How can a small protein grip a surface that is both oily and positively charged? This site on a CENP-V/GFA domain-containing protein from unclassified Agarivorans is mostly helical, with leucines and valines set among lysines. A binder must cover the hydrocarbon without stranding the charges.

The target sequence: MIDLALRCHCGKIEGVVKQVSANSCNRMACYCKDCRRFANHLSADSNTLNEYGGTELYQVAPNSLRITQGAEHLACLRLKRKGIYRWYSACCNTPIANTVSIKLPFVSVFHDFVAEGQQPDLNLGKSLGAVHSDQALKPLPEHLQGLSQRKIVVKTVLKLLLWKLTGKGRPSPFFEDLGRAKVKPIILED

The starting 65-residue minibinder: MSELLSEAEFRRIYDEFIDNGDDDFSPEDRERIKNNPLFFDRLWRAYKNGTILDLLFDDDILDDQ

In silico complex, binder last:
């Protein structure tokens, strides 16, 4: 287990994921259009997207993630009025996390928010693979596909159920205990 | 229609998760889950029926076994 250091690109927001391991983190790459639209909205020149149009994500328990400095620079948006809550830095437009609500006990942290030098392949194990690979900008090579989407869904749901049953959804760095987002989201489309 | 995992494949993933799935998974919780076949049966039925994600919103998953 390690403490995974988090930092936005300019360094004003810092955080940590406490005592994370390959068993307490679901790593995956998401190729869905909405994750790509979020990344593109923040910066046209961002290195958030890989060559195939995917975002690298670290799904962790909410109570393990803490913002230790610069919380006043956190911002939130939803792509649509009923979309999920997407967190970023207002100071440098670093994508930080995707979240759904206080009731769903996960935070999908963007690789961009993981500090340099953390060596996630050594400390957190390999990515499970690609989700929504049919929405990639070009066909994925086999080594990026990983497990079938069926196996990825089952593995991730089992982990989320464990986090729900063991109370790891609270406290959240992004939602109040009663469910209000800690930062009022900007809604991009009506 | 997309191919489903067989019950045997699903059980292998389930058993691996119970045995190795989380460093904070207490021995008592692990034993309680292993000793209650209804946990597996409920998850398997939900997977087979396409409703496994709905379990995340069910506040009484542990109740009424």
């Amino acid at each position: 287990m390690i403490d995974l250091a988090l930092r936005c690109h300019c360094g004003k927001i810092e955080g940590v994921v406490k005592q994370v391991s390959a068993n307490s983190c679901n790593r995956m790459a998401c190729y869905c259009k909405d994750c790509r639209r979020f990344a593109n909205h923040l910066s046209a020149d961002s290195n958030t997207l890989n060559e195939y149009g995917g975002t690298e994500l670290y799904q962790v328990a909410p109570n393990s993630l803490r913002i230790t400095q610069g919380a006043e620079h956190l911002a939130c948006l939803r792509l649509k009025r009923k979309g999920i809550y997407r967190w970023y830095s207002a100071c440098c437009n670093t994508p930080i996390a995707n979240t759904v609500s206080i009731k769903l006990p996960f935070v999908s942290v963007f690789h961009d928010f993981v500090a340099e030098g953390q060596q996630p392949d050594l400390n957190l194990g390999k990515s499970l693979g690609a989700v929504h690979s049919d929405q990639a900008l070009k066909p994925l090579p086999e080594h990026l596909q990983g497990l079938s989407q069926r196996k990825i869904v089952v593995k991730t749901v089992l982990k989320l159920l464990l986090w729900k049953l063991t109370g790891k959804g609270r406290p959240s760095p992004f939602f109040e205990d009663l469910g209000r987002a800690k930062v009022k989201p900007i809604i991009l489309e009506d | 229609m997309s191919e489903l995992l067989s019950e045997a494949e699903f059980r292998r993933i389930y058993d691996e998760f119970i045995d190795n799935g989380d460093d904070d998974f207490s021995p008592e919780d692990r034993e309680r889950i292993k000793n209650n076949p209804l946990f597996f049966d409920r998850l398997w039925r939900a997977y087979k029926n396409g409703t496994i994600l709905d379990l995340l919103f069910d506040d009484d998953i542990l109740d009424d076994q």

Every structure and outcome here comes from computation, so effects on binding are presumably sensible estimates, but none has been measured. Each step makes one or more swaps in the binder and compares the result with the working design, the best so far.

## Step 1: Two loop positions

Is L4Y's pairing with a loop alanine, L4→Y/D23→A, predicted to bind better or worse? About the same. The binder's Y4 rests against the target's R150, which leucine only grazed, while A23 gives up aspartate's hydrogen bonds to target S21 and N23 and its packing on M1. Gain and loss may cancel, or neither may matter much. The starting sequence remains the working design.

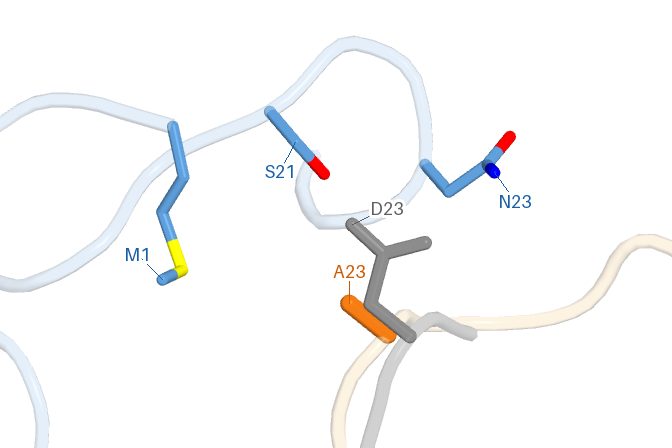
D23→A near target M1, S21 and N23, with the old side chain gray, the new one orange and target residues blue. These views use one predicted model apiece and draw its polar contacts as dashes; the text counts only contacts that most of the models share.

## Step 2: Moving a branch

Would I52→L make the modelled binder better or worse? Neither, and it is set aside. In helix 4, isoleucine packs on the target's V157, and leucine reaches V154 as well. Both are similarly sized hydrocarbons, and the extra reach brings no evident benefit here.

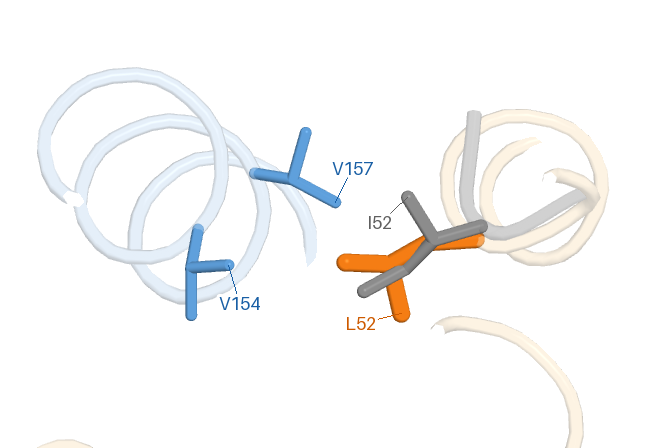
I52→L beside target V154 and V157.

## Step 3: Across the loops

Is complex formation predicted to be favoured or disfavoured by L5→W/F25→M/D59→Q? Disfavoured, so the swaps are dropped. Beforehand, binder L5 packs on target R150 and K151, F25 lies on L162, and D59 forms a salt bridge with K164. The variant cannot be placed reliably, leaving its contacts unknown. Added bulk, a lost ring or a lost charge could each be responsible.

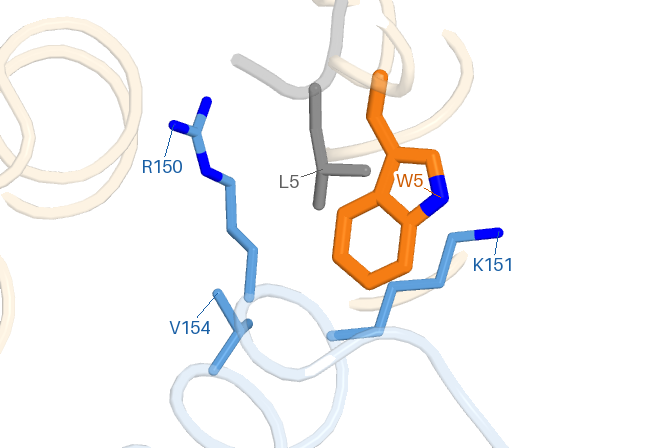
L5→W with target R150, K151 and V154.

## Step 4: A ring in helix 4

For predicted binding, is L53→F an upgrade or a downgrade? A sideways move, and it is not kept. The leucine only brushes the target's V157, and phenylalanine finds no lasting contact, suggesting a position at the margin of the interface.

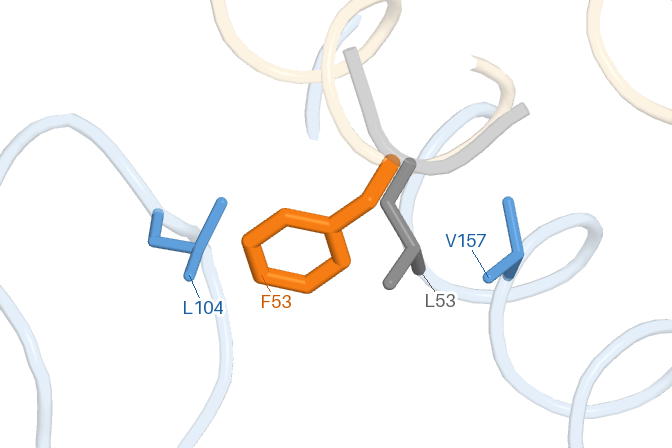
L53→F near target L104 and V157.

## Step 5: Helices 1 and 4

Is F17→A/I52→L/L53→F predicted to strengthen or weaken binding? To strengthen it, and all three swaps enter the working design. Binder F17 lay across target L158, K159 and L162, whereas A17 makes just a backbone hydrogen bond to K159. The binder's L52 now spans target V157, L158 and L161, and its F10 also reaches L158. F53 stays peripheral.

Removing the ring may let other side chains settle around L158. The helix 4 swaps were each neutral alone, which points toward A17, but it is never tried alone and may need its partners.

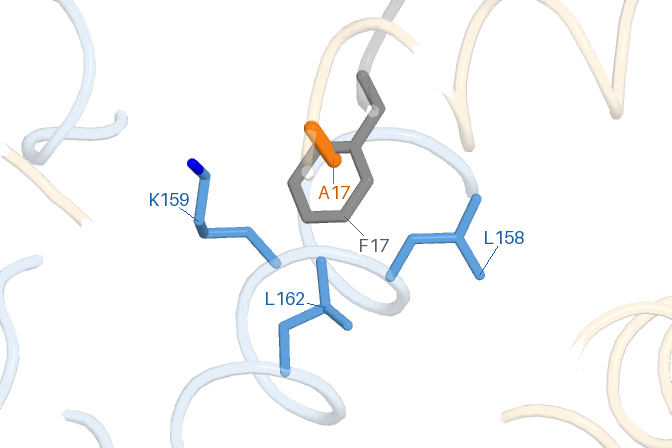
F17→A facing target L158, K159 and L162.

## Step 6: The end of helix 4

Should we expect L56→Y to bind better or worse? Far worse, so leucine stays. It nestles among the target's L104, L160 and L161 and makes a backbone hydrogen bond to K164. With tyrosine, no dependable arrangement of the complex emerges. A longer, rigid ring tipped with a hydroxyl probably fits this oily niche poorly.

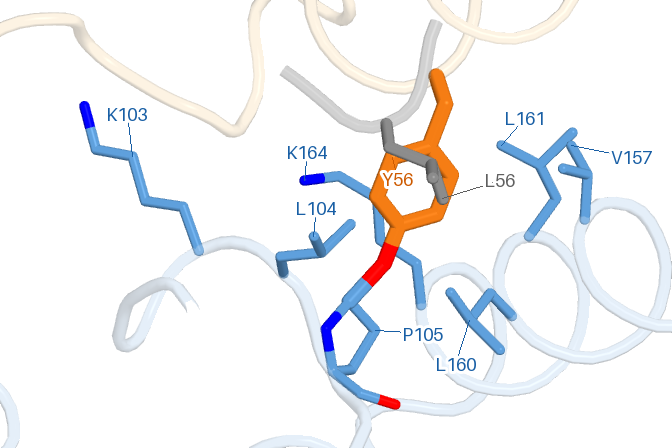
L56→Y among target K103, L104, P105, V157, L160, L161 and K164.

## Step 7: A loop and helix 3

Would N20→G/F40→Y help or hurt in the model? It helps, and both swaps are carried forward. Binder N20 packed on target N23 and shared a backbone hydrogen bond with it, while glycine hardly meets it. Neither ring at position 40 holds a target contact, though binder L5 gains packing on R150. These contacts explain little. Glycine may free the loop to bend, but the swaps are not separated here.

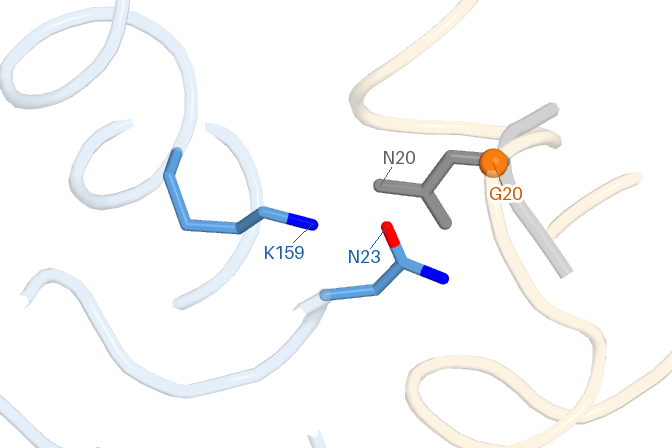
N20→G near target N23 and K159.

## Step 8: Helices 1 and 3

Does the calculation favour or disfavour the complex with E9→Y/Y14→L/F39→W? It strongly disfavours it, and none is kept. Binder Y9 packs on target K151 but cannot replace glutamate's salt bridge. L14 gains packing on L158, which tyrosine only skimmed, while W39 keeps phenylalanine's contact with L165 and loses L162. The missing charge or the larger ring could outweigh that gain.

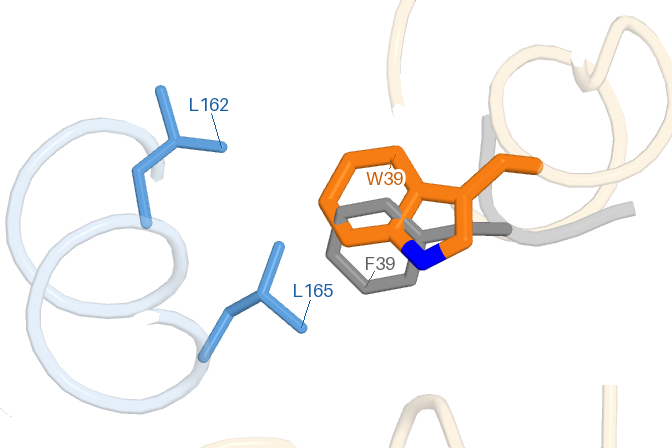
F39→W beside target L162 and L165.

## Step 9: Leaving helix 4

Is F57→M/D58→Y a predicted upgrade or downgrade? A downgrade, and it is discarded. The binder's M57 packs on target L104 as phenylalanine did, and Y58 adds a backbone hydrogen bond to K164, which aspartate scarcely touched. The contacts show no loss, so the cost may lie in giving up a flat ring or a negative charge near lysine.

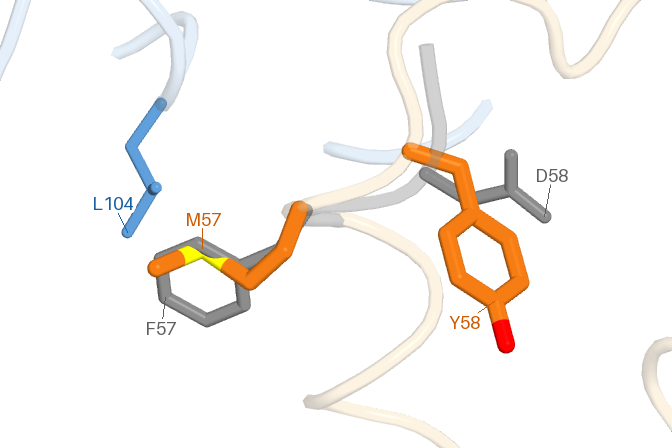
F57→M/D58→Y with target L104.

## Step 10: The end of helix 1

Is E16→I expected to strengthen or weaken binding? To weaken it, so glutamate stays. Binder E16 only grazes target K155 here, and isoleucine merely brushes K155 and N23. But E16 formed a salt bridge with that lysine in the starting design, so a lost electrostatic attraction is a plausible cause.

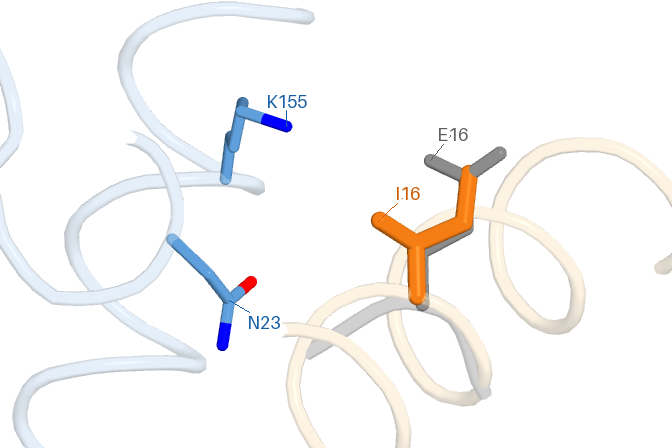
E16→I near target N23 and K155.

## Step 11: Three loop swaps

Does E3→Q/G20→V/D58→E bind better or worse in the prediction? Worse, and the working design is unchanged. Binder Q3 retains the backbone hydrogen bond to target R150, V20 packs on N23, and E58 gains a backbone hydrogen bond to K164. Those additions do not explain a decline. Neutralizing position 3 or stiffening the loop with valine might.

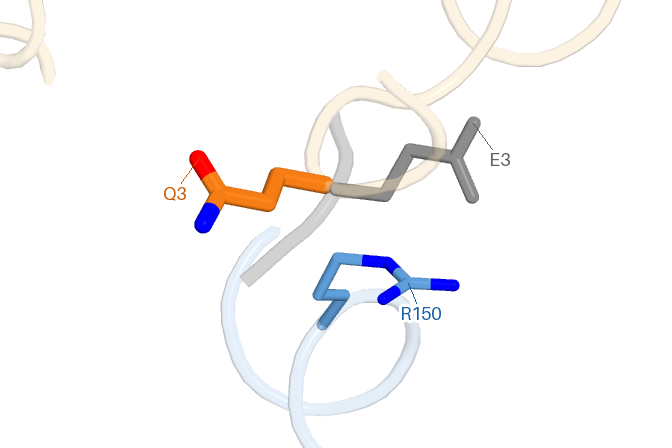
E3→Q beside target R150.

## Step 12: Near the binder's N-terminus

Would L5→Q/I13→Y make the computed binding better or worse? Far worse, and both are dropped. Binder L5 covered target R150, K151 and V154, but polar glutamine holds none of them. I13 packed on V154 and K155, while tyrosine lies on K151 and K155. Both positions thus leave V154, which likely exposes an oily patch. Binder L52 also loses target L158.

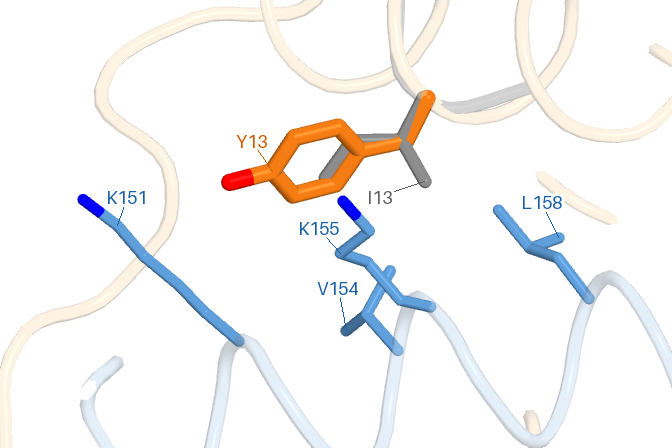
I13→Y with target K151, V154, K155 and L158.

## Step 13: A longer acid

Is the modelled complex favoured or disfavoured by D24→E? Favoured, and the swap joins the working design. The binder's glutamate preserves aspartate's packing on target S24, salt bridge with K159, hydrogen bond to W163 and backbone hydrogen bond to K168. It also packs against K159, so the extra methylene probably adds nonpolar contact while keeping the charge in reach. Elsewhere, binder D59 regains its salt bridge with K164, though L52 slips off L161.

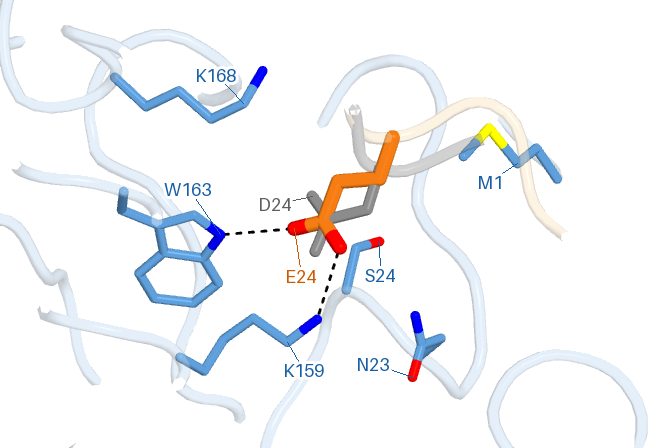
D24→E among target M1, N23, S24, K159, W163 and K168.

## Step 14: One smaller, two larger

In the model, is E9→S/F10→W/L55→Y an upgrade or a downgrade? A large downgrade, so none is retained. Binder S9 loses glutamate's faint contact with target K151. W10 still packs on V154 and L158, and Y55 still on L161. However, binder L52 loses target L158, I61 loses L165, and E24 loses its bond to K168. Despite new contacts elsewhere, the bulkier rings may be shifting the fit.

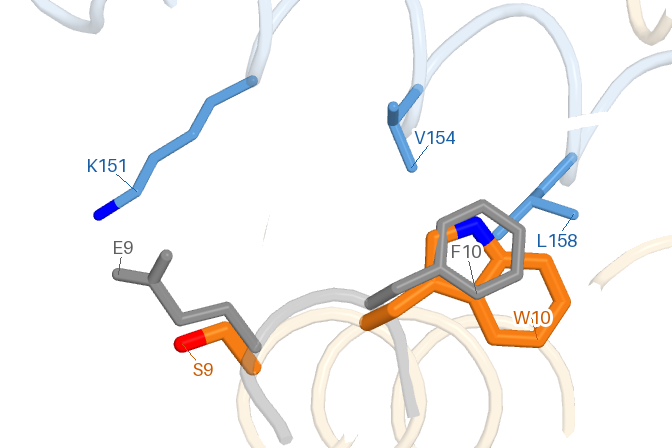
F10→W/E9→S near target K151, V154 and L158.

## Step 15: Revisiting the loops

Is G20→N/D58→E predicted to strengthen or weaken binding? To weaken it, and the swaps are dropped. Binder N20 packs on and hydrogen-bonds to target N23, which glycine hardly touched. E58 makes a backbone hydrogen bond to K164, but neighbouring D59 loses its salt bridge there. Step 11 also replaced G20 and introduced E58, so either change could underlie both declines.

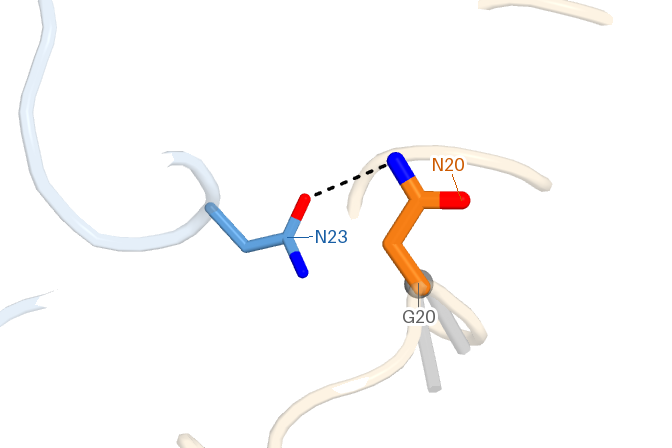
G20→N beside target N23.

## What the target asks for

The best design is the one from step 13, carrying F17→A/N20→G/D24→E/F40→Y/I52→L/L53→F. It is predicted to bind far better than the start, with a confidently modelled interface.

Its sequence: MSELLSEAEFRRIYDEAIDGGDDEFSPEDRERIKNNPLFYDRLWRAYKNGTLFDLLFDDDILDDQ

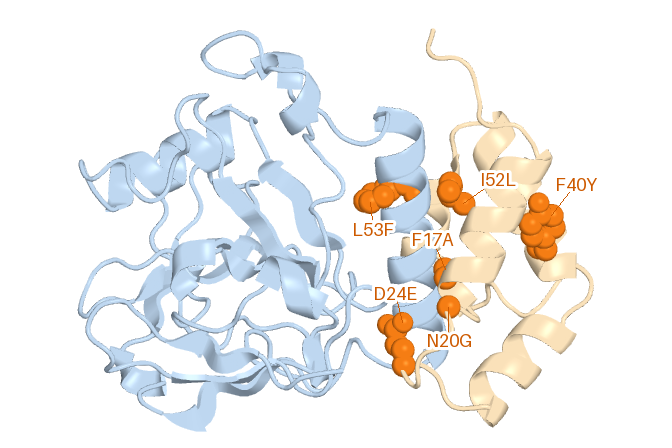
The final complex, with the target pale blue, the binder pale orange and side chains that differ from the start as orange spheres.

The predictions favour a closely fitted hydrophobic strip. Binder L5, F10, I13 and Y47 gather around target V154, L52 covers V157 and L158, and L55 meets L161. L56 fills the niche of L104, L160 and L161, with F57 also on L104. Farther along, binder I18, F25 and I33 cover target L162, while F39, I61 and L62 cover L165.

Around that strip, they favour acids facing lysines: binder E16 with target K155, E24 with K159, and D59 with K164. Position 24 does better with the longer acid, and small residues at 17 and 20 both arrive in improving combinations.

The clearest things to avoid are tyrosine at binder position 56 and isoleucine in place of E16. Combined swaps also caution against larger rings at 10, 13, 39 and 55, and against replacing L5 or D58. Extra contacts alone do not earn a better prediction here, where the side chain's size and charge need to suit its place.